Interviewer: The target is a PH domain-containing protein from Hyphomicrobiales: MASIQEAPSKLVLKAGSTTLTFDKDSGKAILQQKMLLWNKKPVEFPLSEIDDIAVKSDVDGMSGAPIHHSVMHRRNGEITVLTTEEAKDAAETVKKLRGFVGLQS

The starting minibinder is: SEALEDKYQMYKGAFNALENAKSDDDLKRVFRAIETAEIILGIPITPLEEKAFKNPSDEYRKILMSEFKNKIESLAKKLAQ

Backbone model:
Amino acid sequence: MASIQEAPSKLVLKAGSTTLTFDKDSGKAILQQKMLLWNKKPVEFPLSEIDDIAVKSDVDGMSGAPIHHSVMHRRNGEITVLTTEEAKDAAETVKKLRGFVGLQS
Amino acid sequence: SEALEDKYQMYKGAFNALENAKSDDDLKRVFRAIETAEIILGIPITPLEEKAFKNPSDEYRKILMSEFKNKIESLAKKLAQ
């Protein structure tokens, strides 16, 4: 289950093994993803690299059910921050993240 | 590159996890972990992987281990350049 803790200059999203931090004072995002298969190093990048945040809908390969991703689009590639079967959870996450970084709908 | 290193480490971990899975339930958990890792790393799920993830089996374990061994070798060469 995803959770968002928000303050005026800092937002922390926790979803499963993913922790995403936006910090307006430093201008940086930090993405931490704990993986079962290997020790993935945290990724730090400027907030200015975020071009868009949107929902991407797909079909889960294992179950065949609809699945929804909250995705950050950067010049250098996509980052998926939340995956859920609940479309509303993916959309709400996108809305909160977009609002925090100043992206207009 | 960091993206190539992440993929390399992921495939090594996946190969080891597939090799060491003892039960059908362990194998299912490993397949789910592989799918999750590929999604997070932006790796497209292949049609072969899609079938394997829907129907986990010892035969698909062997097929994926072979495919992942090839990916590990290819990535190791790229990382050495």
């Amino acid at each position: 289950m995803a959770s968002i803790q928000e303050a005026p200059s800092k937002l922390v999203l926790k979803a499963g093994s993913t922790t995403l931090t936006f910090d307006k004072d430093s201008g940086k995002a930090i993405l931490q993803q704990k993986m079962l298969l290997w020790n993935k190093k945290p990724v730090e990048f400027p907030l200015s690299e975020i071009d868009d945040i949107a929902v991407k809908s797909d079909v889960d390969g294992m179950s065949g059910a609809p699945i929804h991703h909250s995705v950050m689009h950067r010049r250098n590639g996509e980052i998926t921050v939340l995956t859920t079967e609940e479309a509303k959870d993916a959309a709400e996450t996108v809305k909160k993240l977009r609002g925090f970084v100043g992206l207009q709908s | 590159s960091e993206a190539l290193e992440d993929k390399y480490q992921m495939y090594k971990g996946a190969f080891n996890a597939l090799e060491n899975a003892k039960s059908d339930d362990d194998l299912k958990r490993v397949f789910r972990a592989i799918e999750t890792a590929e999604i997070i790393l932006g790796i497209p799920i292949t049609p072969l992987e899609e079938k394997a993830f829907k129907n986990p089996s010892d035969e698909y374990r062997k097929i994926l281990m072979s495919e992942f061994k090839n990916k590990i070798e290819s990535l190791a060469k790229k990382l050495a350049q």

All structures and binding effects discussed here are computed predictions, not laboratory measurements.

The first candidate is Gly13Ala, in helix 1 of a binder with no reliable placement on the target, and so no contacts to cite. How does recognition change?

Designer: Predicted recognition worsens. The binder still has no dependable position, so contacts cannot explain why. Gly13 stays.

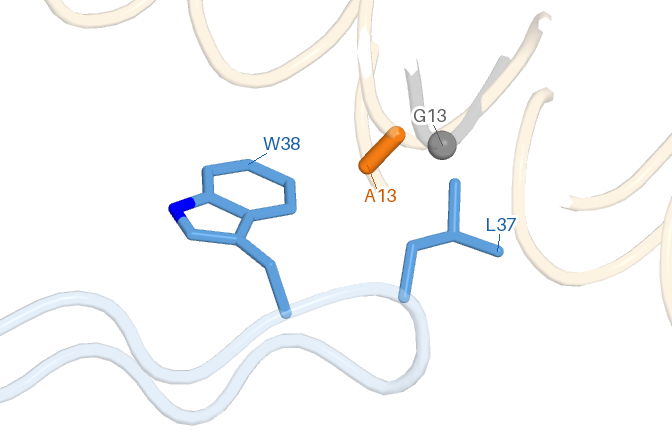
Gly13Ala with target Leu37 and Trp38; close-ups show the old side chain gray, the new one orange and target residues blue. Only one of the repeated predictions is pictured each time, with dashes for its possible hydrogen bonds; the description keeps to bonds found in a majority of the models.

Interviewer: Arg32Pro/Glu35Gln/Lys54Glu changes helices 2 and 3, again with no established contacts. Any binding penalty?

Designer: Yes, a predicted penalty, and placement stays uncertain. Proline may disrupt helix 2, but its effect isn't isolated.

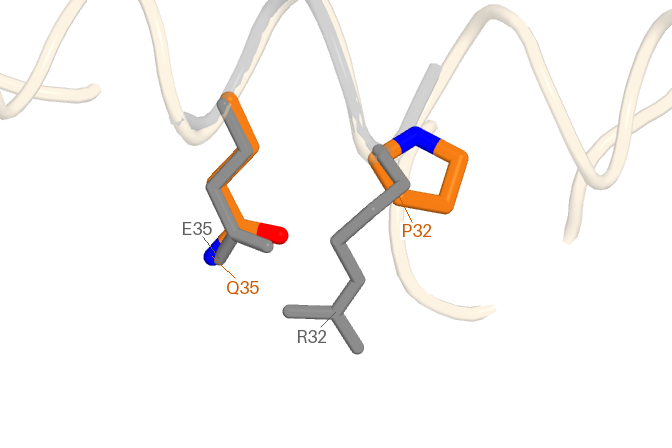
Glu35Gln and Arg32Pro, with the old binder laid onto the new pose.

Interviewer: Ala3Met/Ile34Val/Glu50Ala alters each helix of that same unplaced parent. Does it outperform the parent?

Designer: Yes, it is predicted to, and it becomes the new parent. The binder now has a defined position, with Met3, Val34 and Ala50 grazing target Asn76, Leu37 and Gly61, respectively. Such light contacts explain little, and no single substitution can take the credit.

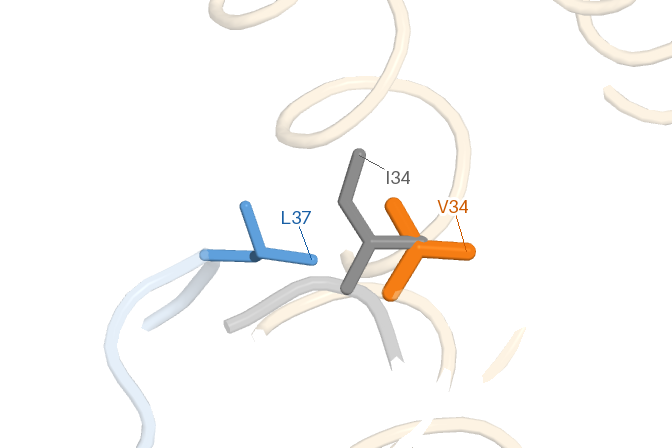
Ile34Val with target Leu37.

Interviewer: Binder Ile45 sits in a loop, without lasting target contact. How does Ile45Val alter recognition?

Designer: Modelled recognition improves, so Val45 is carried forward. It makes no consistent contact either, leaving the gain unexplained.

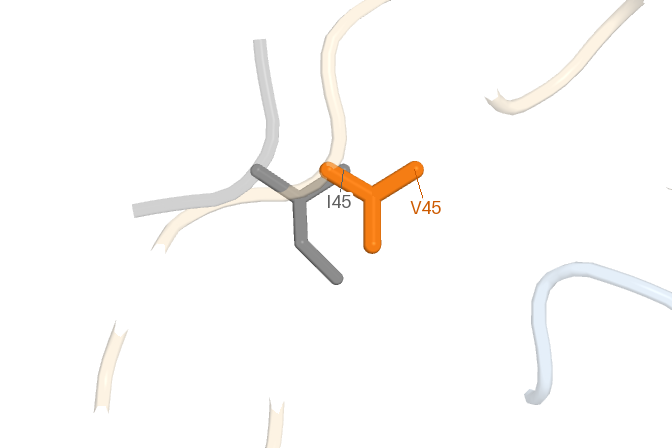
Ile45Val, with no target residue near enough to draw.

Interviewer: Ala37, in binder helix 2, rests against target Trp38. Any penalty from Ala37Leu?

Designer: Yes, a large predicted one, and the binder loses its reliable placement. Leucine probably needs more room than the space beside that tryptophan allows.

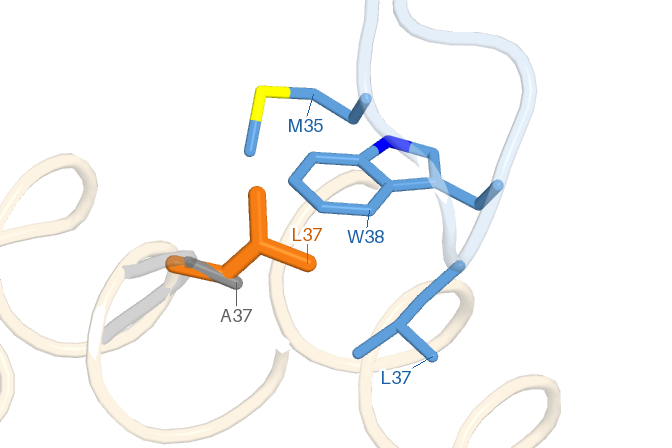
Ala37Leu laid onto the parent's pose, with target Met35, Leu37 and Trp38.

Interviewer: Asp6, in binder helix 1, touches and hydrogen-bonds to target Trp38. Does Asp6Asn outperform the parent?

Designer: No, it is expected to underperform. Asn6 keeps both interactions and also touches target Lys40. Binder Glu2 reaches target Val43, and binder Ile39 gains a backbone hydrogen bond to target Thr80. These additions don't explain the decline, though a negative charge may suit the nearby lysine better.

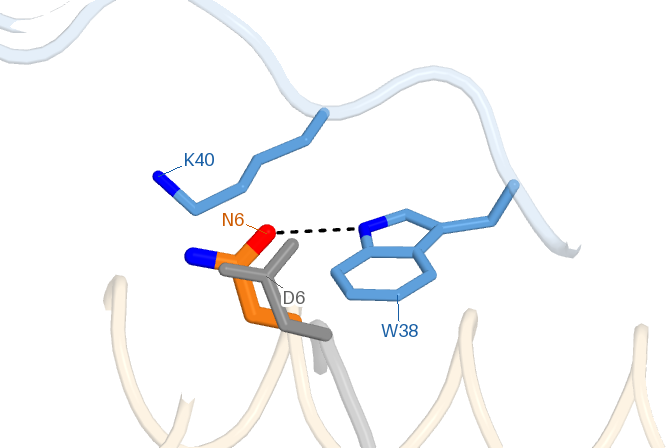
Asp6Asn with target Trp38 and Lys40.

Interviewer: Glu35, in binder helix 2, hydrogen-bonds to the backbone of target Gly61 but lies near target Asp60, another negative charge. What does Glu35Asp do to recognition?

Designer: It improves in the prediction, and Asp35 joins the parent. The hydrogen bond goes, and the like charges remain close. Perhaps the shorter side chain fits with less strain, but the contacts don't show why.

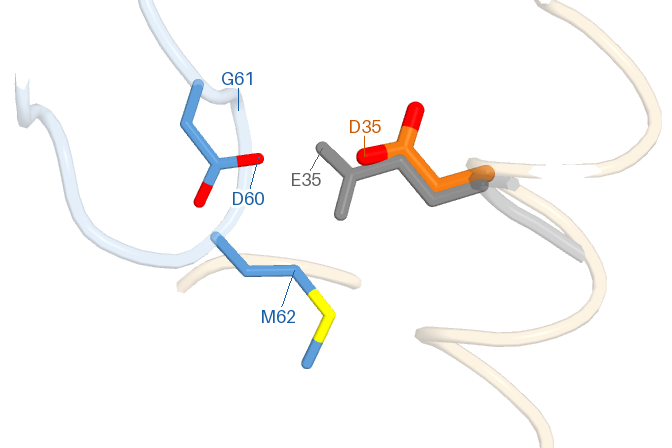
Glu35Asp with target Asp60, Gly61 and Met62.

Interviewer: On the same helix, Arg32 forms a salt bridge with target Asp60 and leans on target Met62. Does Arg32Phe carry a penalty?

Designer: Yes, a heavy computed penalty. Phe32 still meets Met62 but cannot pair with Asp60. Binder Phe31 and Ile40 lose target Met62 and Gln33, respectively, although binder Asp6 gains a salt bridge to target Lys40. Arginine's positive charge probably matters here, especially with binder Asp35 also near Asp60.

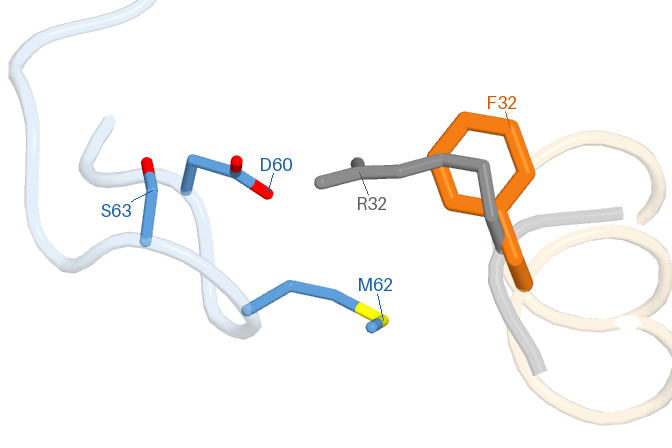
Arg32Phe with target Asp60, Met62 and Ser63.

Interviewer: Binder Asp6 engages target Trp38, while Phe31 and Phe53, in helices 2 and 3, lie against target Met62. Does Asp6Gln/Phe31Arg/Phe53Leu beat the parent?

Designer: No, its predicted binding is far poorer, with no trustworthy placement. Removing two aromatic rings from around the methionine may be costly, but the three effects cannot be separated.

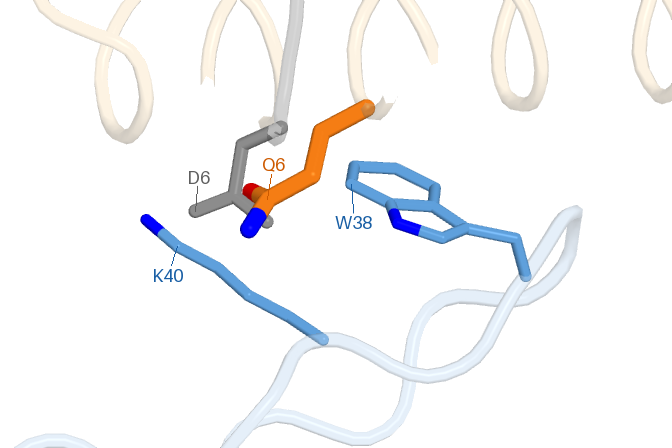
Asp6Gln with target Trp38 and Lys40.

Interviewer: Ala33, in binder helix 2, nestles against target Leu36 and Leu37. How does Ala33Val affect recognition?

Designer: Predicted recognition worsens sharply. Val33 touches both leucines, and binder Asp6 gains a salt bridge with target Lys40, but binder Ile40 loses target Gln33. Valine's branched side chain may crowd this spot, and it generally suits helices less well than alanine.

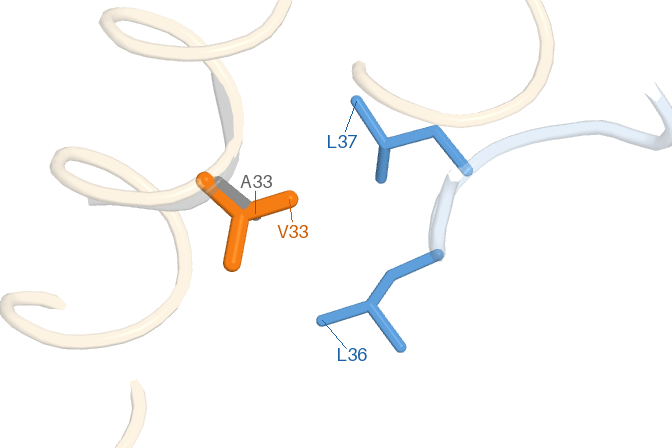
Ala33Val with target Leu36 and Leu37.

Interviewer: Binder Arg32 pairs with target Asp60, binder Asp35 sits near that charge, and both Arg32 and Phe53 contact target Met62. Any penalty from Arg32Pro/Asp35Val/Phe53Ala?

Designer: Yes, a severe one is predicted, and the binder's position becomes uncertain. A lost salt bridge, a distorted helix and a missing aromatic ring could each contribute.

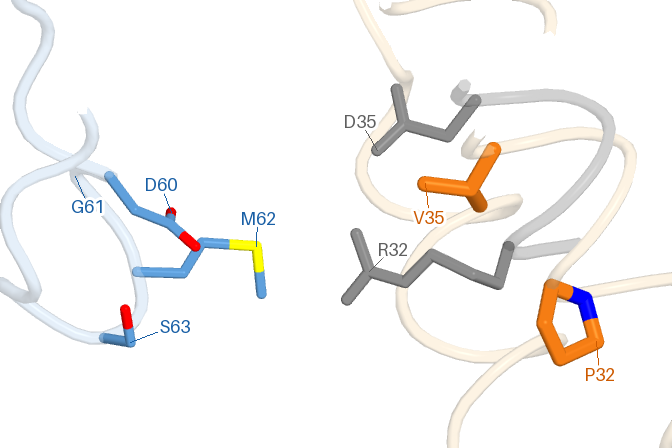
Arg32Pro and Asp35Val with target Asp60, Gly61, Met62 and Ser63.

Interviewer: Ala37Ile replaces the binder alanine beside target Trp38. Does this candidate outperform the parent?

Designer: No, it underperforms in the prediction. Ile37 touches target Met35, Leu37 and Trp38, but the binder shifts. Its Glu2 and Asp6 gain salt bridges to target Arg74 and Lys40, and its Ile39 a backbone hydrogen bond to target Thr83. Meanwhile, Asp6 loses its hydrogen bond to Trp38, and binder Met10 and Phe31 leave target Leu37 and Met62. As with leucine, extra bulk seems to spoil the fit.

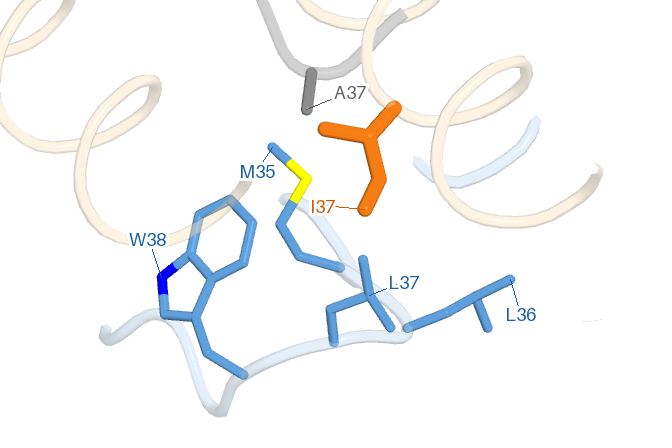
Ala37Ile with target Met35, Leu36, Leu37 and Trp38.

Interviewer: Ile39, in binder helix 2, contacts target His69 and Thr80. How does Ile39Leu change recognition?

Designer: Computed recognition improves, making this the parent. Leu39 keeps only His69, so added contact isn't the explanation. Leucine may sit better against that target strand, or favor the helix more.

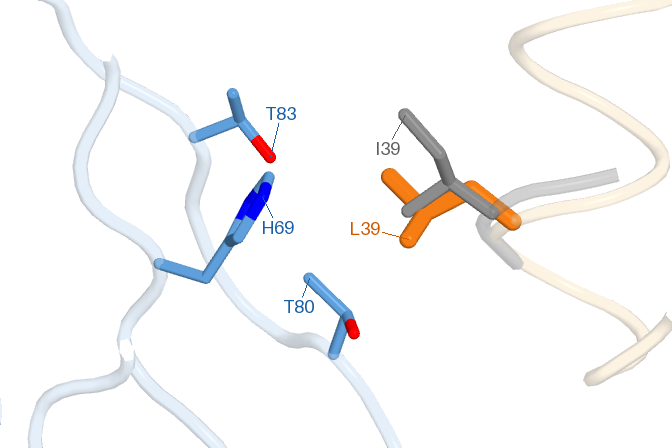
Ile39Leu with target His69, Thr80 and Thr83.

Interviewer: Met10, in binder helix 1, lies against target Leu37 and Trp38. Is there a cost to Met10Phe?

Designer: Yes, a large predicted cost, with no reliable placement left. A rigid ring may not fit where flexible methionine does.

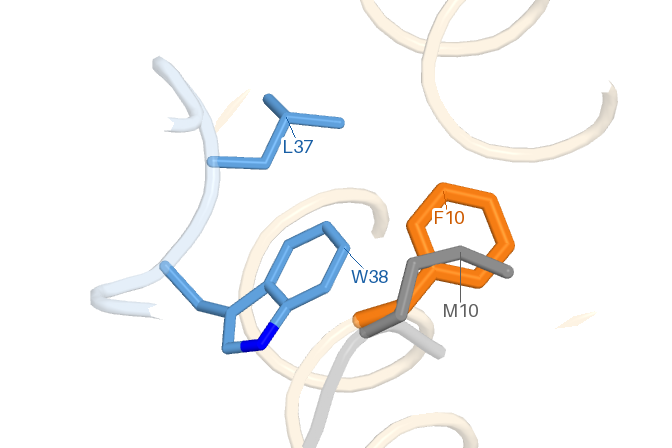
Met10Phe with target Leu37 and Trp38.

Interviewer: Met10Glu/Ala17Ile/Phe31Tyr changes that same methionine, plus binder Ala17 in helix 1 and Phe31, which in this parent only brush target Leu37 and Met62, respectively. Does it outperform the parent?

Designer: No, it is predicted to fall far short, and its position is unresolved. Putting a charge against target Leu37 and Trp38 is a plausible cause, though the other substitutions may share the blame.

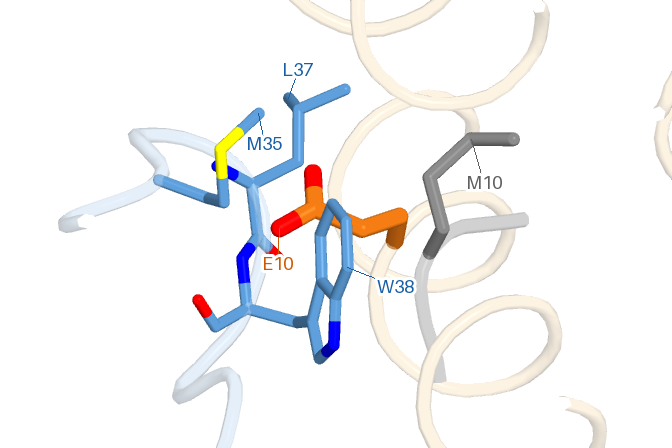
Met10Glu laid onto the parent's pose, with target Met35, Leu37 and Trp38.

Interviewer: Ile40, in binder helix 2, touches target Gln33, Met35 and Lys40. How does Ile40Leu alter recognition?

Designer: Modelled recognition worsens greatly. Leu40 retains only Met35, suggesting that isoleucine's branching is what lets it reach the others.

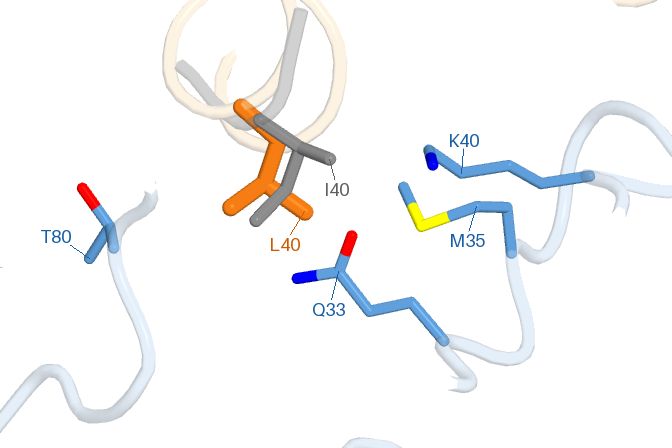
Ile40Leu with target Gln33, Met35, Lys40 and Thr80.

Interviewer: Which design is best overall?

Designer: The one carrying Ala3Met/Ile34Val/Glu35Asp/Ile39Leu/Ile45Val/Glu50Ala. It is predicted to bind far better than the start, with a confidently modelled interface.

Its sequence is: SEMLEDKYQMYKGAFNALENAKSDDDLKRVFRAVDTAELILGIPVTPLEAKAFKNPSDEYRKILMSEFKNKIESLAKKLAQ

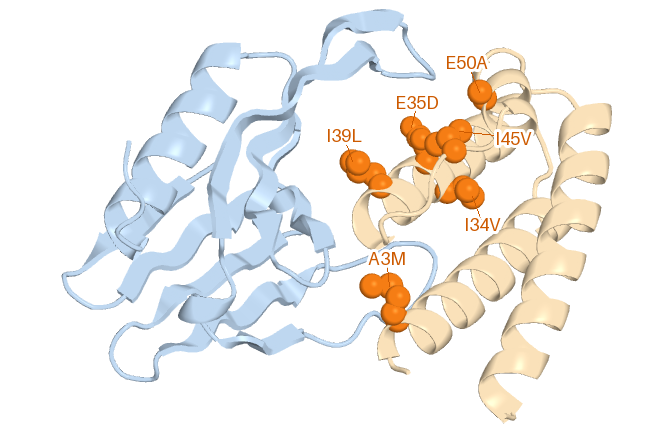
The final complex, with the target pale blue, the binder pale orange and side chains that differ from the start as orange spheres.

Interviewer: What does this target want from a binder?

Designer: The predictions favor a close, largely hydrophobic fit around the target loop from Met35 to Trp38. On the binder, that means small alanines at 33 and 37, flexible Met10, hydrogen-bonding Asp6 and branched Ile40. Binder Gln9 and Leu41 also contact Trp38, but alternatives there are untested.

At the target loop from Asp60 to Met62, they favor the binder's positive Arg32, and aspartate over glutamate at 35. Binder Phe53 and Lys54 contact this loop too, though their individual contributions are unknown. Against target His69, leucine is preferred to isoleucine at binder position 39.

They argue against enlarging the binder's Ala33 or Ala37, putting phenylalanine at 10 or 32, neutralizing Asp6, or swapping Ile40 for leucine. Fit appears to matter more than simply adding contacts.